The site on this lysozyme poses a mixed chemical problem. Its helices present nonpolar side chains among polar and charged ones, so a binder must cover the greasy surface while offering partners to the polar groups it shields from water.

Target lysozyme: MDWPINQAGVELLKQWEGCRLTAYQDIVGVWTIGWGRTTDVQEGDTCTQEQADEWLREELVGFRDAVLKACTKPPTPNELSALTVFAYNVGVRAMTQSTALRRHNNGDPEGCIEAMKWFNMAGGRVVKGLIARRHAEAVLYQA

Starting nanobody: DVQLVESGGGLVQPGGSLRLSCAASESLASIFVVAWYRQGPGEQRELVAVILGGGGAAYADSVKGRFTISRDNAKNMVYLLMSNLRPEDTAVYYCNRGLKEPWGQGTQVTVSS

Predicted structure:
Amino acid sequence: MDWPINQAGVELLKQWEGCRLTAYQDIVGVWTIGWGRTTDVQEGDTCTQEQADEWLREELVGFRDAVLKACTKPPTPNELSALTVFAYNVGVRAMTQSTALRRHNNGDPEGCIEAMKWFNMAGGRVVKGLIARRHAEAVLYQA
Amino acid sequence: DVQLVESGGGLVQPGGSLRLSCAASESLASIFVVAWYRQGPGEQRELVAVILGGGGAAYADSVKGRFTISRDNAKNMVYLLMSNLRPEDTAVYYCNRGLKEPWGQGTQVTVSS
């Protein structure tokens, strides 16, 4: 499979995103399958791992393209992959408006990863899993 | 599912060193991110260090320069080498695959003069 980000980025993303091959309902009752697909999903649907990965690959193209467009300093493959995984979690708008991106664009990689670590909240509270995720993304960025 | 089990805790004096171990029940290579966390008395669990499958690592500011995380996929082990220990490092230490339930029992580290 031809991923739009490097293998380390894919592995990192899959660490925190869950994949199920049989449709399930999320906490608000939305039918979900694969790495989080909700389009045309109903009870009893199944997929293969390969199909789930192809859906994820297609979604990641959009995130990678948005990140690359926002980078005025050309990113390395590791930098692009880390920022894409970051944008996948926090959203493209949040990433493109972030101090992290500005610092990347200003040639300040240490400042970039520090600002990425500021994104550790969901629903108005600090989420410990996001702290670990931000540190892992920072490692990939500077790898 | 691969289980991670902590060991190697103990009582040490300030300035001392200790190496914690995190044993994977099956192939550690299947777990791309492993992290060490700690929880002190009456405190919230906090990140200490993280290591990726390729060996890259990052640390919380409070332990940077004193702690070293490493992994040995062939032995299915992740280690946390703690040096220059301080009383505030006293905690139960846990290894985990990115703050996912369930947590292990942890291993107690006590730094006391």

All structures and outcomes here are computed predictions, and none has been measured. Numbering is sequential along each chain and follows no antibody scheme. Substitutions are always in the binder, and each candidate is built on and compared with the best design so far, initially the starting nanobody.

## Candidate 1

Binder Phe32, in CDR1, lies against target Ala8, Glu11 and Leu12, and its backbone hydrogen-bonds to target Gln15. Leu52, in CDR2, touches target Ala136, Val139 and Leu140. What do F32S and L52F do together?

Result: Predicted affinity falls sharply, and no reliable binding pose emerges. Serine may give up nonpolar contact, or the new ring may crowd the helix.

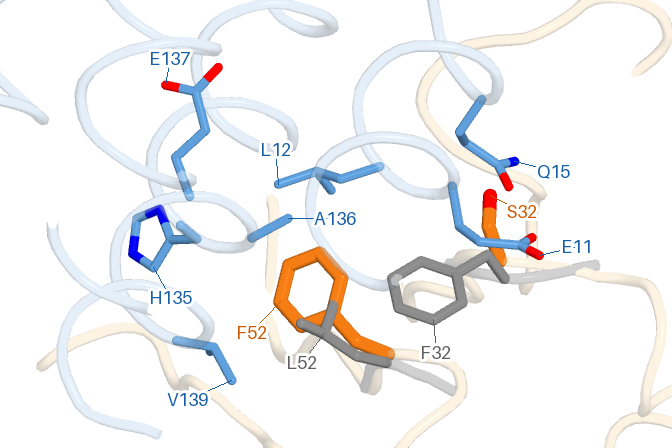
F32S and L52F laid onto the earlier pose near target Leu12, Gln15 and Val139, with old side chains gray, new ones orange and target residues blue. Only one of the repeated predictions is pictured each time, with dashes for its possible hydrogen bonds; only those that persist from model to model count as bonds in the text.

## Candidate 2

Binder Val33, in CDR1, contacts target Gln15, Trp16 and Ala136, and its backbone hydrogen-bonds to that glutamine. Lys100, in CDR3, only grazes target Gln15. How does V33Y with K100Q fare?

Result: Predicted binding is far weaker, and the binder's placement is uncertain. Tyrosine may be too large for the valine's space, though K100Q could contribute.

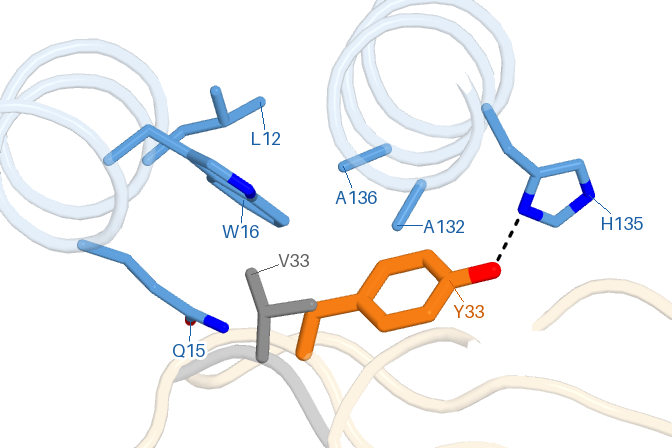
V33Y beside target Gln15, Trp16 and Ala136.

## Candidate 3

Binder Phe32 covers target Ala8, Glu11 and Leu12, while the backbone of CDR3's Arg97 hydrogen-bonds to target Gln15. What follows from F32Y and R97V?

Result: The modelled interface deteriorates badly, leaving no dependable pose. The added hydroxyl may be hard to bury, or branched valine may reshape CDR3.

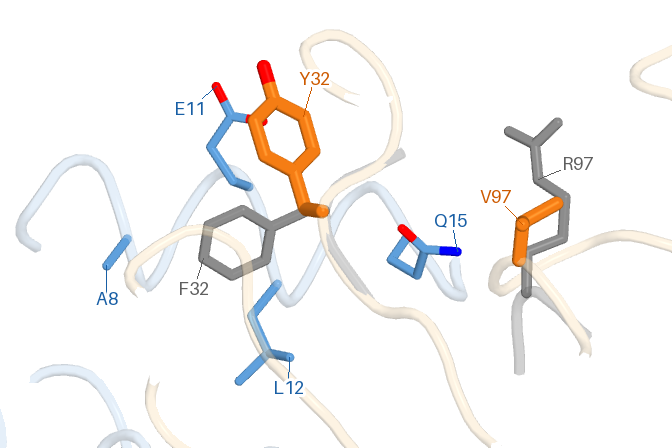
F32Y and R97V laid onto the earlier pose near target Leu12 and Gln15.

## Candidate 4

Binder Phe32 engages target Ala8, Glu11, Leu12 and Gln15. What does F32P do alone?

Result: It is predicted to be very harmful. No trustworthy pose remains to inspect, but proline lacks both the aromatic ring and the backbone NH, and either could matter.

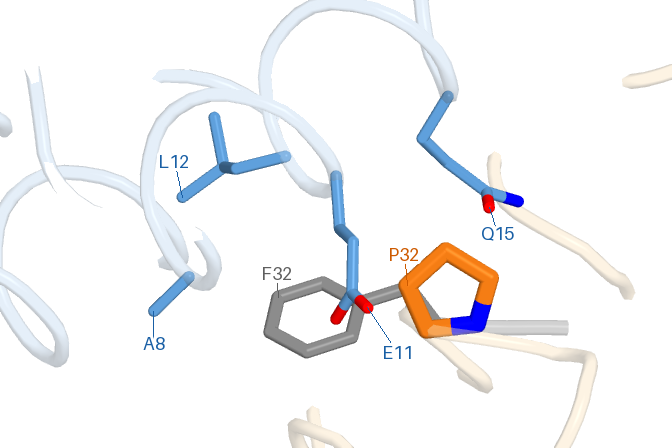
F32P beside target Ala8, Glu11, Leu12 and Gln15.

## Candidate 5

Binder Phe32 touches the patch around target Glu11, and CDR3's Leu99 rests on target Lys128 and Gly129. What happens when F32D and L99R add charges?

Result: Predicted affinity drops steeply, with no convincing pose. Each new charge could be repelled by a like charge on the target, although losing the ring might suffice.

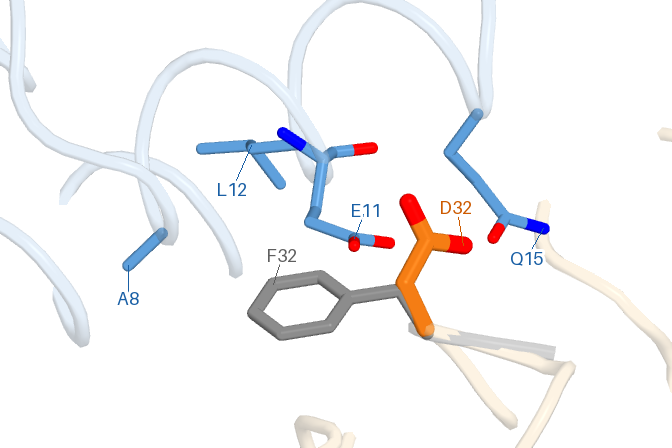
F32D laid onto the earlier pose near target Glu11 and Leu12.

## Candidate 6

Binder Phe32 and Arg97 both hydrogen-bond to target Gln15 through their backbones. How does the design respond to F32S and R97K?

Result: Predicted binding is much weaker, and the pose is unresolved. Lysine keeps the positive charge, making the lost ring the likelier cause, but neither substitution is tested alone.

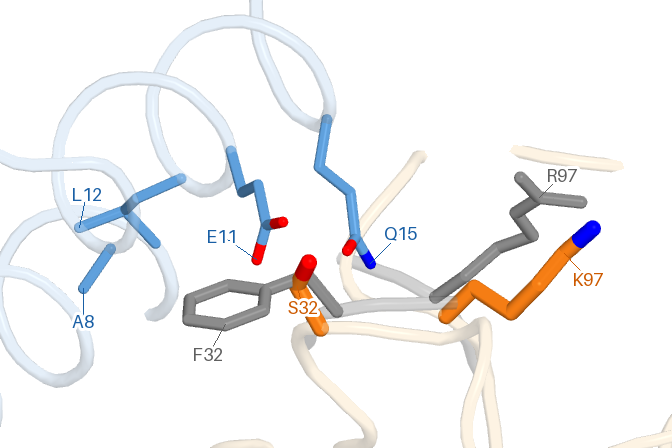
F32S and R97K near target Leu12 and Gln15.

## Candidate 7

Binder Ala58, in CDR2, sits against target His135, while CDR3's Glu101 has no lasting target contact. What is the effect of A58S and E101S?

Result: Predicted affinity rises greatly, and both substitutions are carried forward. Ser58 keeps the contact with target His135 and adds a hydrogen bond to it. Binder Val50 gains target Ala132, binder Leu52 loses target Leu140, and binder Leu99 moves from target Lys128 and Gly129 to Trp16. A small hydroxyl plausibly suits the histidine's ring nitrogens, but E101S may also help by altering CDR3, so the credit belongs to the pair.

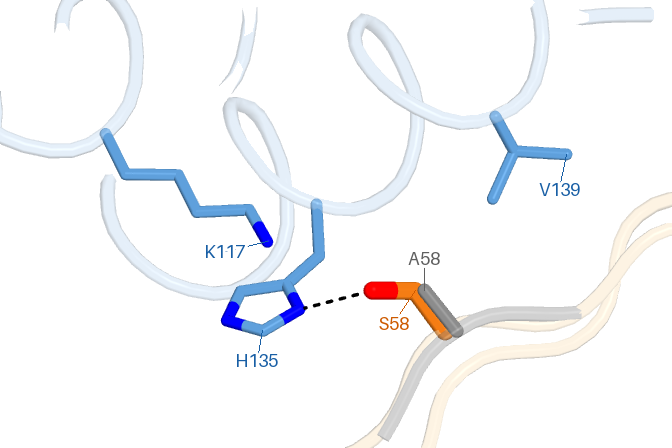
A58S near target Lys117, His135 and Val139.

## Candidate 8

Binder Phe32 still covers target Ala8, Glu11 and Leu12, and binder Leu52 now meets target Ala136 and Val139. Where do F32M and L52R lead?

Result: The pair is predicted to be strongly harmful, and no reliable pose forms. Arginine may bring charge onto a nonpolar patch, and flexible methionine may replace a flat ring poorly.

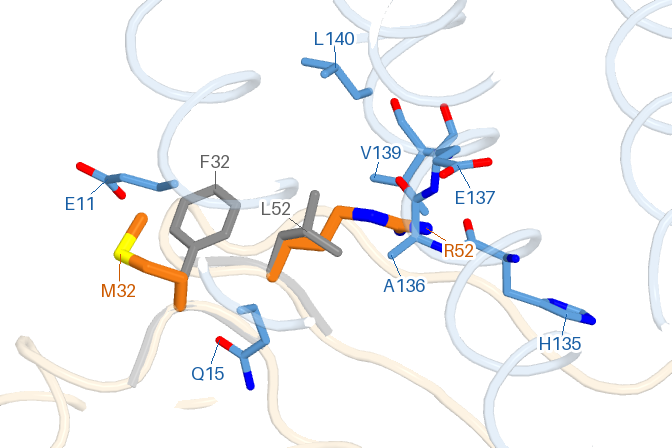
F32M and L52R laid onto the earlier pose near target Gln15, Ala136 and Val139.

## Candidate 9

Binder Val50, in CDR2, nestles against target Ala132, His135 and Ala136, while binder Phe32 covers the patch around target Leu12. How do F32L and V50F perform?

Result: The modelled interface deteriorates severely, and the binder cannot be placed with confidence. Both positions stay nonpolar, which suggests a problem of size or shape.

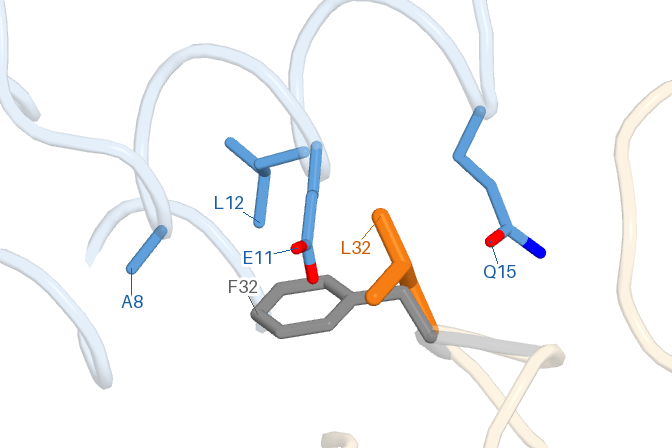
F32L laid onto the earlier pose near target Ala8, Glu11 and Leu12.

## Candidate 10

Binder Ala57, in CDR2, just brushes target Val139. What does A57Y change?

Result: Predicted binding is weaker. Tyrosine also only brushes the valine, and binder Lys64 is no longer close to the like-charged target Lys117. These contacts do not explain the decline.

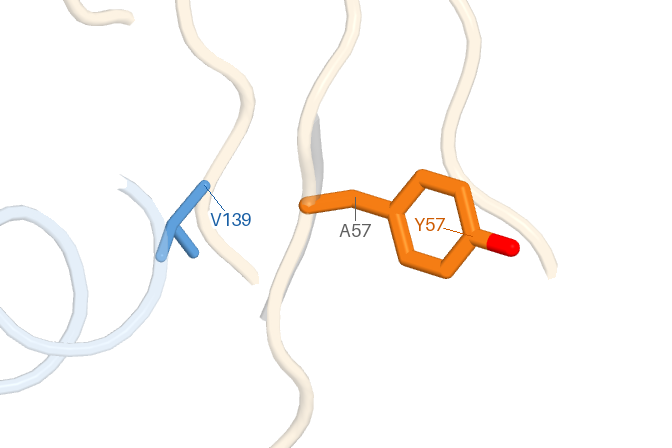
A57Y beside target Val139.

## Candidate 11

Binder Leu99 leans on target Trp16. What happens with its isomer, in L99I?

Result: The substitution is predicted to be harmless, but brings no clear gain and is not kept. Ile99 touches target Trp16 and Gly129, and binder Lys64 again parts from target Lys117. The two nonpolar side chains seem roughly interchangeable here.

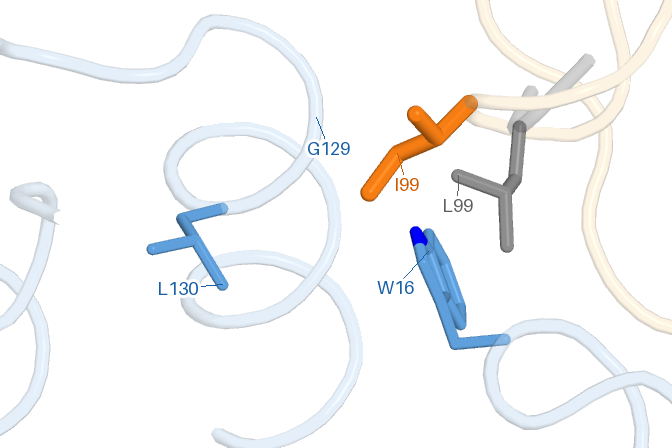
L99I near target Trp16, Gly129 and Leu130.

## Candidate 12

Binder Leu52 contacts target Ala136 and Val139, and binder Leu99 contacts target Trp16. What comes of making both aromatic with L52F and L99F?

Result: A large fall in predicted affinity comes with an uncertain pose. One or both rings may be too bulky. L52F also features in candidate 1, but is isolated in neither case.

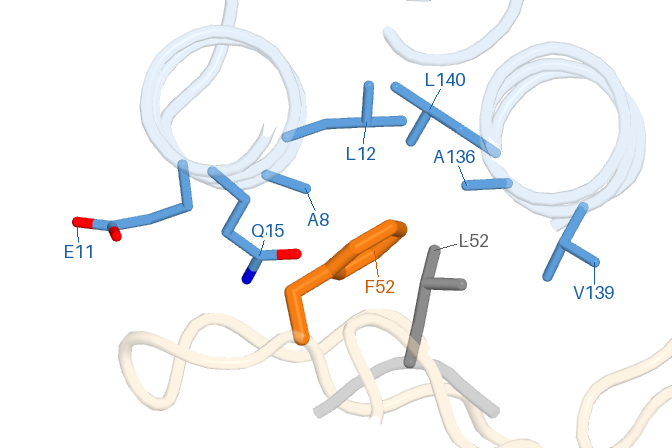
L52F near target Ala136, Val139 and Leu140.

## Candidate 13

Binder Phe32 retains its contacts with target Ala8, Glu11, Leu12 and Gln15. How does F32P fare with Ser58 and Ser101 in the binder?

Result: Predicted binding is weaker, though a pose survives this time. Pro32 touches target Glu11 and Gln15 but loses Ala8, Leu12 and the backbone hydrogen bond, which probably explains the cost. The two serine substitutions may cushion the loss.

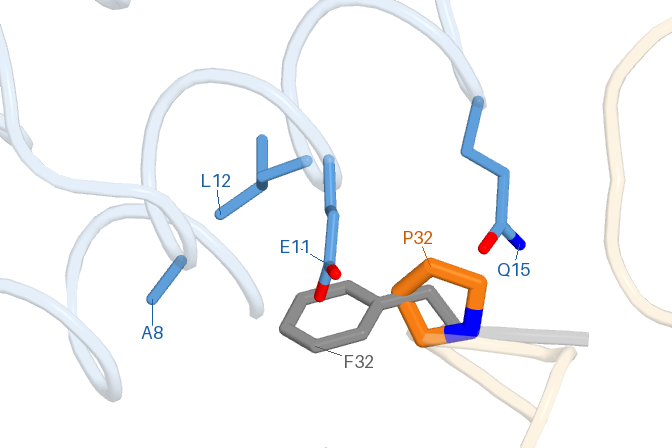
F32P near target Ala8, Glu11, Leu12 and Gln15.

## Candidate 14

Binder Leu99 makes nonpolar contact with target Trp16. What does a negative charge, introduced by L99D, do here?

Result: The modelled interface improves, and L99D joins the best design so far. Asp99 lies against target Lys128 and Gly129 and hydrogen-bonds to the glycine's backbone. Binder Lys100 also gains a hydrogen bond to the backbone of target Gln15. The carboxylate likely suits a spot offering a backbone NH and a nearby positive charge, although no salt bridge is seen.

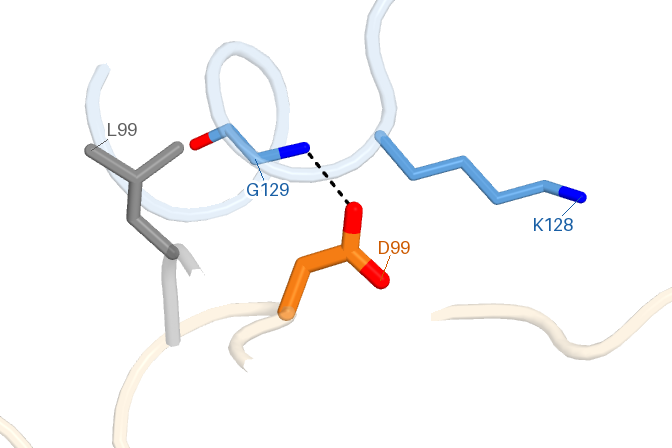
L99D near target Lys128 and Gly129, with the old binder laid onto the new pose.

## Candidate 15

Binder Phe32 and Val33 both form backbone hydrogen bonds to target Gln15, and the valine also touches target Trp16 and Ala136. What do F32P and V33I produce?

Result: Predicted affinity falls a long way. Pro32 merely skims target Glu11 and Gln15, Ile33 touches target Leu12, Gln15 and Trp16, and both hydrogen bonds disappear. Binder Asp99 also loses its hold on target Lys128 and Gly129. The larger isoleucine may compound the proline's disruption.

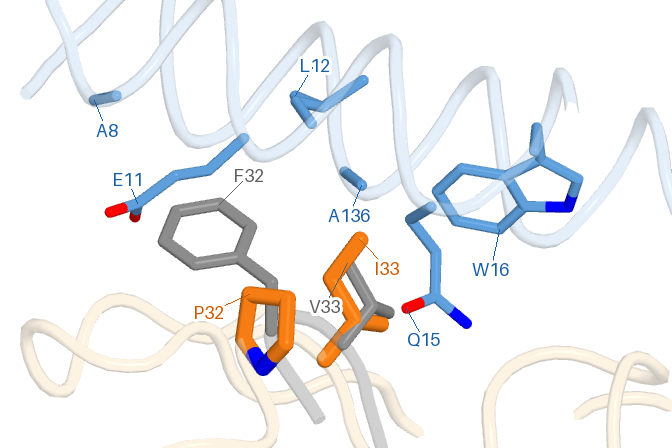
F32P and V33I near target Leu12, Gln15, Trp16 and Ala136.

## Candidate 16

Binder Gly56, in CDR2, scarcely reaches target Val139, while binder Phe32 spans target Ala8, Glu11, Leu12 and Gln15. What is the outcome of F32P with G56A?

Result: The pair is predicted to be harmful. Ala56 stays marginal, Pro32 touches only target Glu11 and Gln15, and binder Asp99 loses its contacts. Binder Leu52 and Arg97 gain packing against target Leu140 and Gln15, respectively, apparently too little to compensate. The decline resembles that of F32P alone in candidate 13.

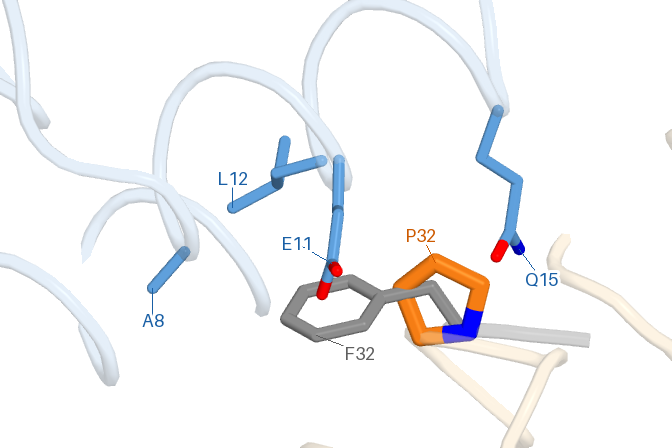
F32P with target Ala8, Glu11, Leu12 and Gln15.

## What the predictions favor

The best design overall is candidate 14, carrying A58S, L99D and E101S. Its interface is confidently modelled, and its predicted binding is far stronger than the starting nanobody's.

Final sequence: DVQLVESGGGLVQPGGSLRLSCAASESLASIFVVAWYRQGPGEQRELVAVILGGGGASYADSVKGRFTISRDNAKNMVYLLMSNLRPEDTAVYYCNRGDKSPWGQGTQVTVSS

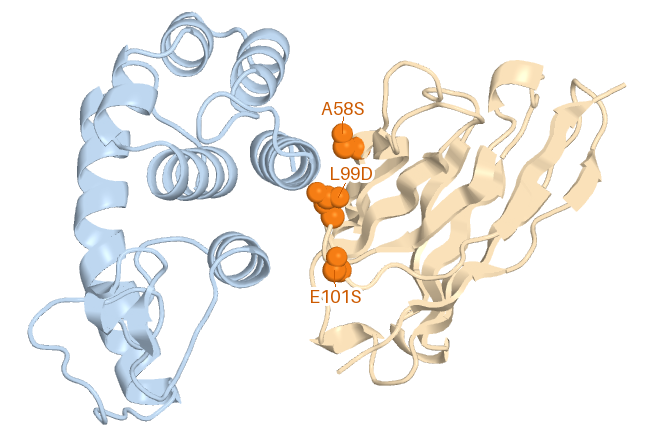
The final complex, with the target pale blue, the binder pale orange and the side chains changed by A58S, L99D and E101S as orange spheres.

The predictions favor keeping the binder's nonpolar contacts: Phe32 over target Ala8, Glu11 and Leu12, compact Val33 against target Trp16, and aliphatic Val50 and Leu52 along the helix bearing target His135, Ala136 and Val139. Target Gln15 is a hydrogen-bonding hub for binder residues 32, 33, 97 and 100. Framework Gln44 bonds to target Lys128 and framework Leu47 covers target Ile131, Ala132 and His135, though neither is varied.

They also favor short polar side chains where the target offers a partner: aspartate at binder position 99, facing target Lys128 and Gly129, and serine at 58, facing target His135, tested only together with serine at 101.

They disfavor proline at binder position 32 and tyrosine at 57. Every candidate replacing Phe32, or enlarging binder residue 33, 50 or 52, has weaker predicted binding, although most carry two substitutions, so individual blame remains uncertain.